The target was an Arm DNA-binding domain-containing protein from Bacteroidales.

Target sequence: MERKRFSVLFFIKRSKLLKNGEAPVRVRVTYDRLYVELQLKRSVKVPLWSQEKEKSTGKDRNSVELNHYIDALRVKFYQIYQDLELEGKIISARAIVNRYQGKDETFKTLYNVFKEHNDNCRKLIGTDYTDITVRRYDNCLKYLMELVKRDYKVDDMGLNLIIGKGEEAV

Starting binder sequence: MKIKLYDAKTEELLAELESDDYFEGFMFLMRALEYISKRQENPIRIEIEYNGKPYIFDLTPPNQ

Co-folded model of the target and the binder:
Amino acid sequence: MERKRFSVLFFIKRSKLLKNGEAPVRVRVTYDRLYVELQLKRSVKVPLWSQEKEKSTGKDRNSVELNHYIDALRVKFYQIYQDLELEGKIISARAIVNRYQGKDETFKTLYNVFKEHNDNCRKLIGTDYTDITVRRYDNCLKYLMELVKRDYKVDDMGLNLIIGKGEEAV
Amino acid sequence: MKIKLYDAKTEELLAELESDDYFEGFMFLMRALEYISKRQENPIRIEIEYNGKPYIFDLTPPNQ
Repeated sequence: MERKRFSVLFFIKRSKLLKNGEAPVRVRVTYDRLYVELQLKRSVKVPLWSQEKEKSTGKDRNSVELNHYIDALRVKFYQIYQDLELEGKIISARAIVNRYQGKDETFKTLYNVFKEHNDNCRKLIGTDYTDITVRRYDNCLKYLMELVKRDYKVDDMGLNLIIGKGEEAV
Repeated sequence: MKIKLYDAKTEELLAELESDDYFEGFMFLMRALEYISKRQENPIRIEIEYNGKPYIFDLTPPNQ
């Protein structure tokens, strides 16, 4: 039995120093070795950062506030992970980050992602696409879903929800 | 479009494509999933970066 490999890592981007000489702080949310990184709107003096402790070693106001923010954010990501687990939802690093960012999600599946692309192309028939091209895309999607059902024994509802474009869905 | 397929348990990269052609990306995904389904027992993680957005799906082969 494999353990769920949820982790949260805080680090700095030394190669992208800000104009005040500080490095921006980032967070990496990982689940099953896939990850999403967010740039926090916080920075730290490079010599003060401890990667081993994932925090600033400074005692200045920025360091105290940064460390408090890091602690709070770590708790928040773990709470979101627990919430998704209790809700019986499919968990991924993107799902955790989406919940954190307050993005409303339409339930997204492999089908819905490609269907949305094909529908966008359909709106552009006559300018960027022909009707025949969009019909080919629709047929490709049909065959993909038939393959997934045939070979993997799942219909569209068995795929993970990862990214929503519907900002009004919950 | 960038597509990566992983064995979700061992984390081995099974296949990848980077292409600006939607049809090429779609055909790659279909062929790779068909090939992998005949040889793969562990779950498959599909990572698709499309229009700057990452999409990640887990796809479990049927248990036999």

All structures were modelled, and each binding outcome is a prediction computed from them rather than a measurement.

## Candidate 1

L33→Y and P61→I replaced two binder residues, in the helix and the C-terminal loop, that rested against target Y152. This form was predicted to grip the target less tightly than the template (the best design so far, here the starting binder) and was dropped. It could not be placed reliably on the target, so crowding around Y152 was only a possible explanation.

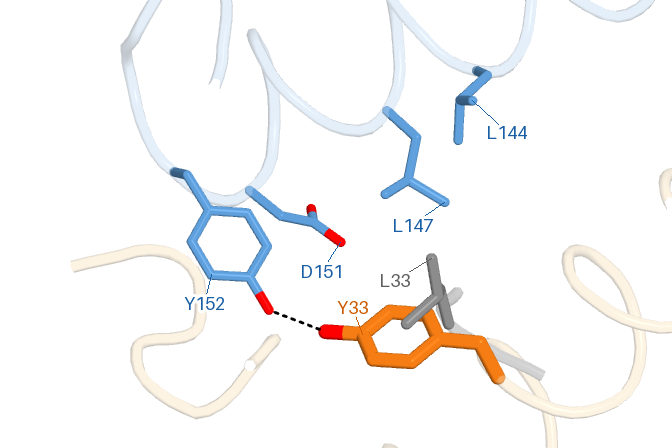
L33→Y near target L147, D151 and Y152, with the old side chain gray, the new one orange and target residues blue. Throughout, dashed lines are the polar contacts of just the one model drawn; only those that persist from model to model count as bonds in the text.

## Candidate 2

E47→D altered a strand residue with no persistent target contact, and L59→S replaced one that lay against target Y152. No effect on affinity was expected, and the template stood. D47 remained uninvolved, while the binder shifted, bringing its S59 and I46 against target M157. These and other new contacts may have offset the loss of leucine.

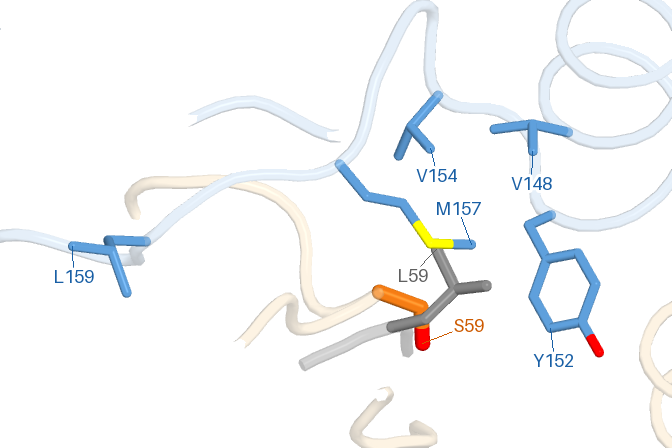
L59→S near target V148, Y152 and M157.

## Candidate 3

F23→L shortened a helix side chain that contacted target R136 and C140. The mutant looked equivalent in predicted binding and was not kept. Leucine only grazed target Y137 and C140, suggesting that close aromatic packing here was dispensable.

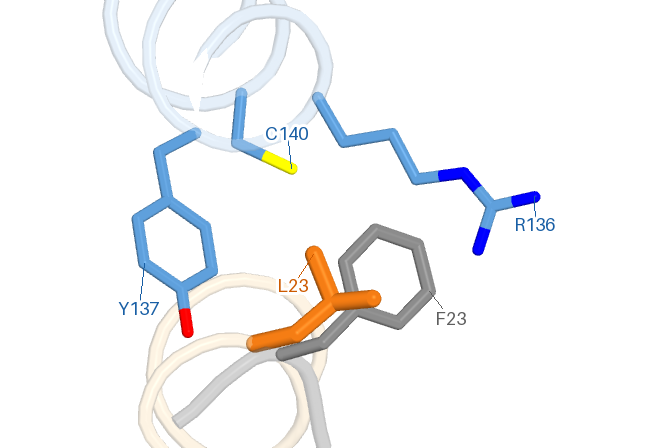
F23→L near target R136, Y137 and C140.

## Candidate 4

I56→T replaced a strand residue touching target I162, and P62→S a loop residue lying against target D151, Y152 and K153. Set against the template, the variant was a stronger predicted binder, and both mutations were carried forward.

T56 made no lasting contact, but S62 hydrogen-bonded to the backbone of target D151 through both its backbone and side chain. The binder shifted, gaining a backbone bond from its T60 to target K153 and losing one from its S37 to target Y152. Proline lacks an amide hydrogen, so its removal plausibly allowed backbone pairing, although neither mutation was tested alone.

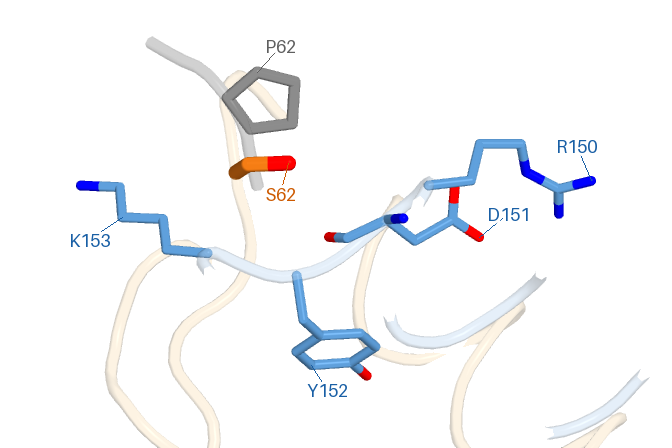
P62→S near target D151, Y152 and K153.

## Candidate 5

M30→R replaced a helix residue packed against target Y143 and L144, while S62→A removed the hydroxyl bonded to target D151. The predicted outcome for binding was no change, and the template stood. R30 made only glancing contacts, and binder E34 gained packing against target L147. A62 retained the backbone bond to target D151, which may have mattered more than the hydroxyl.

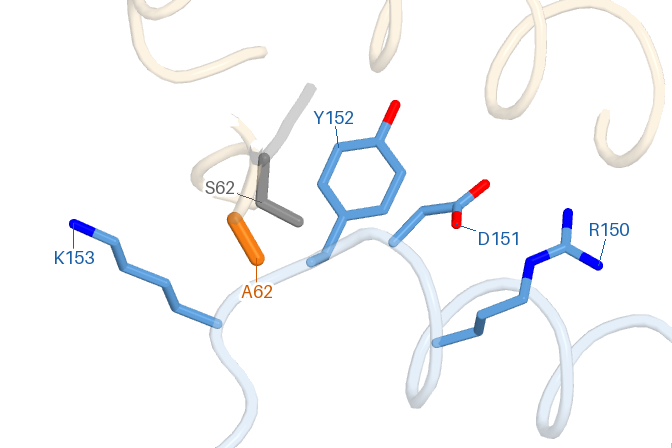
S62→A near target D151, Y152 and K153.

## Candidate 6

F57→M replaced a ring on the last strand that rested on target T109 and L110. This form was predicted to grip just as tightly and was not adopted. Methionine kept only the L110 contact, suggesting that a flexible nonpolar chain sufficed.

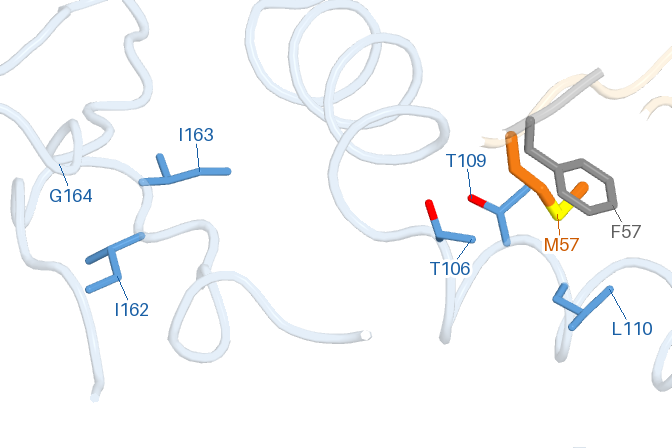
F57→M near target T109 and L110.

## Candidate 7

Y55→L and F57→I replaced strand aromatics, the first touching target V113 and the second T109 and L110. No effect on affinity was expected, and neither was kept. L55 met target T109 and V113, and I57 met target T106 and L110. Aliphatic side chains apparently covered this patch about as well as rings.

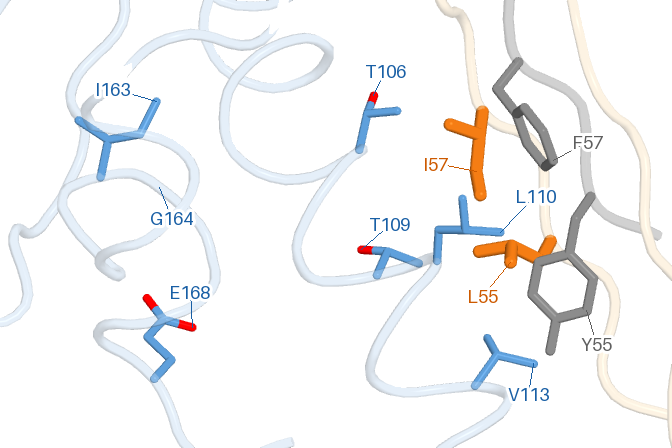
Y55→L and F57→I near target T106, T109, L110 and V113.

## Candidate 8

F26→M altered a helix residue seated among target F114, C140, L141 and L144. The mutant looked like an improvement in predicted binding and became the template. Methionine kept all but the L144 contact, and binder E34 gained packing against target L147. A slimmer, more flexible side chain may have let the helix settle better into this hydrophobic surface.

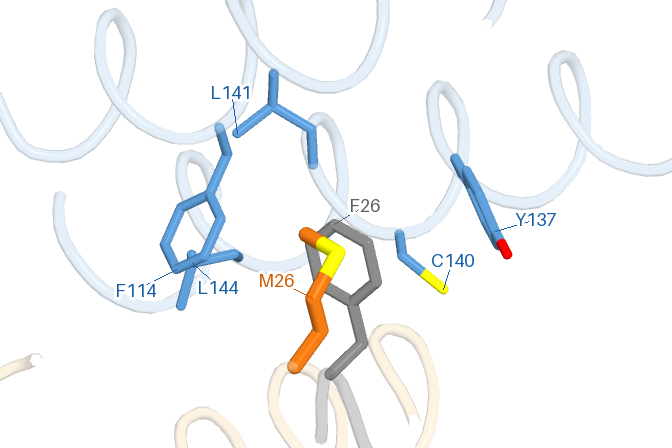
F26→M near target F114, C140, L141 and L144.

## Candidate 9

M30→I changed the helix residue against target Y143 and L144, and S62→K the loop residue that bonded to target D151 and touched Y152. Compared with the template, the variant was a stronger predicted binder, and both mutations were retained.

I30 added target C140 to its contacts, and binder F23 reached target Y137. K62 preserved the backbone pairing with target D151, lay along R150 to K153 and hydrogen-bonded to the backbones of K149 and R150. Its amine may have capped the carbonyls exposed at the end of that target helix, though the two mutations' contributions were not separated.

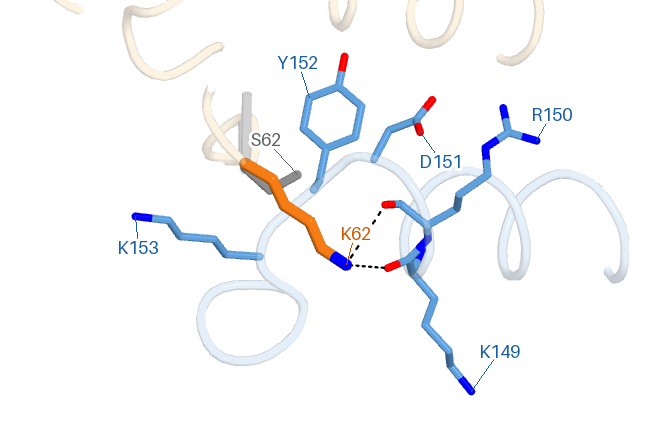
S62→K near target K149, R150 and D151.

## Candidate 10

Y50→N replaced a strand residue that both packed against and hydrogen-bonded to target H117. The computed outcome for binding was no change, so tyrosine stayed. Asparagine scarcely reached H117, implying that the tyrosine's interactions brought little net benefit.

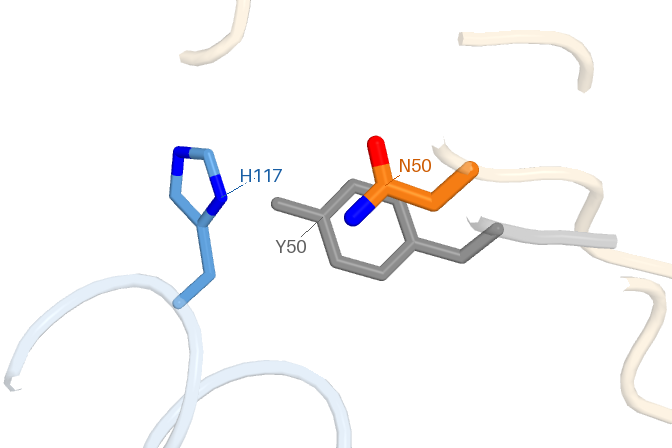
Y50→N near target H117.

## Candidate 11

Q64→S changed the binder's last residue, which had no stable target contact. This form was predicted to hold the target just as tightly and was not kept. Serine was likewise unengaged, probably explaining the result.

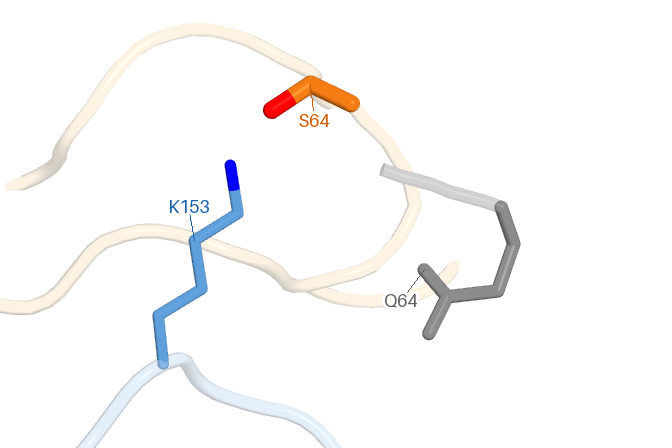
Q64→S near target K153, with the old binder superposed on the new pose.

## Candidate 12

Y55→W enlarged the strand residue on target V113, and T60→E altered a loop residue that touched target K153 and paired with its backbone. No effect on affinity was expected, and the template stood. W55 additionally reached target K108, and E60 added a salt bridge to K153. Such bridges often barely repay the cost of displacing water, which may have applied here.

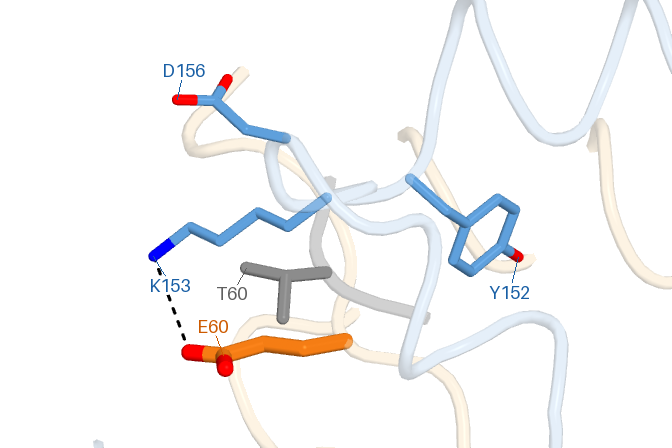
T60→E near target Y152, K153 and D156.

## Candidate 13

Y22→S and I30→Q were both in the helix. Y22 had contacted target F114, H117 and Y137, with hydrogen bonds to N118 and the F114 backbone, while I30 had contacted target C140, Y143 and L144. The mutant looked like a step backward in predicted binding and was dropped.

S22 hydrogen-bonded to target H117 but lost Y137 and N118, and Q30 only brushed its neighbours. Reduced nonpolar coverage was the likely cause. The earlier tolerance of arginine at binder position 30 pointed toward Y22→S without isolating it.

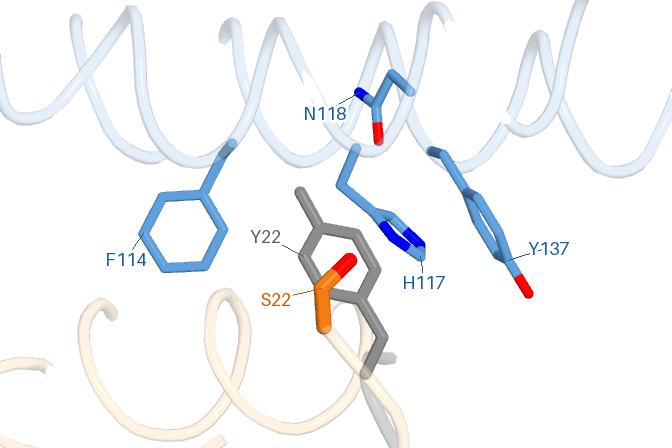
Y22→S near target F114, H117, N118 and Y137.

## Candidate 14

L29→K replaced a helix residue against target F114 and L144, and L59→F a strand residue against target V148 and Y152. Set against the template, the variant was a far weaker predicted binder and was discarded. K29 lost the L144 contact, whereas F59 kept both partners and added target L110. Burying a charge among hydrophobic residues was the likeliest penalty, although crowding by phenylalanine could not be excluded.

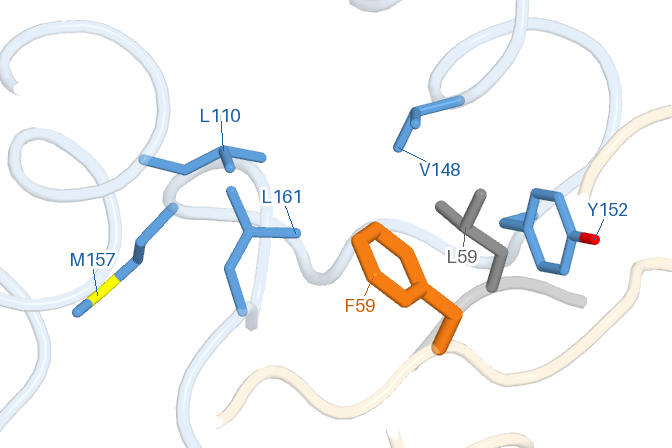
L59→F near target L110, V148 and Y152.

## Candidate 15

Y50→L replaced the strand tyrosine that touched and hydrogen-bonded to target H117. The predicted outcome for binding was an improvement, and the mutation was carried forward. Leucine packed against target F114 as well as H117. Binder N51 took up a hydrogen bond to H117 and binder M1 reached F114, while binder F23 lost target Y137. Since asparagine at position 50 had been neutral, the gain probably reflected nonpolar fit rather than smaller size alone.

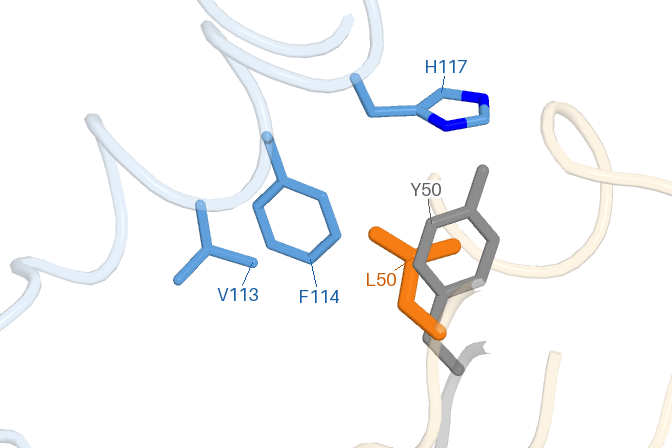
Y50→L near target V113, F114 and H117.

## Candidate 16

P54→V changed a residue of the last strand with no consistent target contact. This form was predicted to grip just as tightly and was not adopted. Valine formed a backbone hydrogen bond with target E167 and touched A169. The contacts did not explain the lack of benefit.

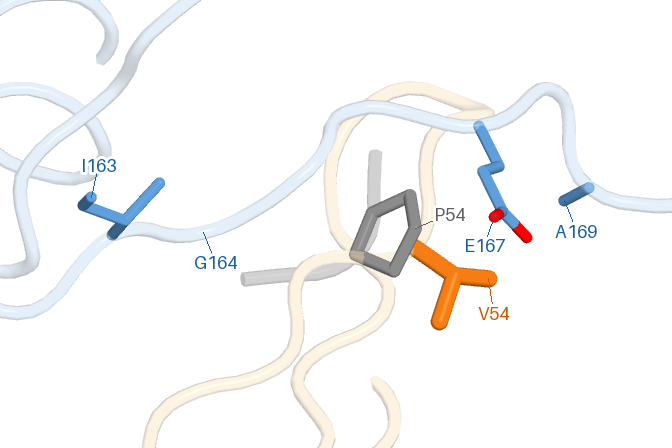
P54→V near target E167 and A169.

## Final design

Candidate 15 was the best overall, with far stronger predicted binding than the starting binder and a confidently modelled interface. It carried F26→M, M30→I, Y50→L, I56→T and P62→K.

Final binder sequence: MKIKLYDAKTEELLAELESDDYFEGMMFLIRALEYISKRQENPIRIEIELNGKPYTFDLTPKNQ

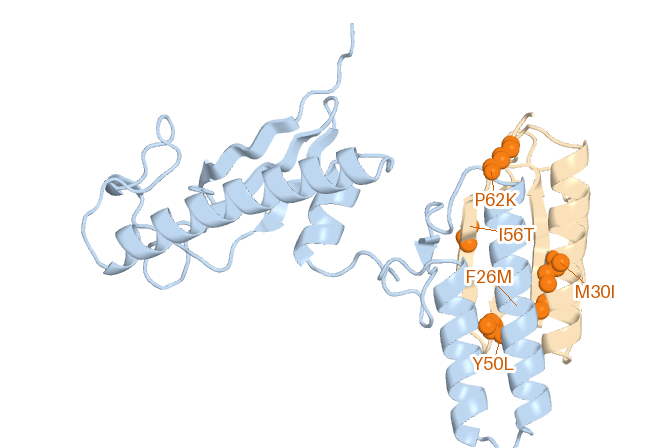
The final complex, with the target pale blue, the binder pale orange and side chains that differ from the start as orange spheres.

## What the predictions favored

The predictions favored well-fitted nonpolar coverage of target F114, C140, L141 and L144, supplied by binder M26, L29, I30 and L50. Methionine at 26 and leucine at 50 each outperformed an aromatic residue when tested alone. Binder Y22 and N51 bordered this patch with hydrogen bonds to target N118 and H117, respectively.

At a second site, binder L33, L59 and P61 surrounded target Y152, while binder positions 60 and 62 paired with the target backbone. The favored designs had a backbone amide hydrogen available at 62, with lysine also reaching the end of the target helix.

Binder positions 23, 55 and 57 tolerated other hydrophobic residues, and extra peripheral contacts brought no predicted gain. The changes to avoid, each inferred from a double mutant, were bulkier residues at binder 33 and 61, polar replacements for Y22 and I30 and, above all, lysine at 29 combined with phenylalanine at 59.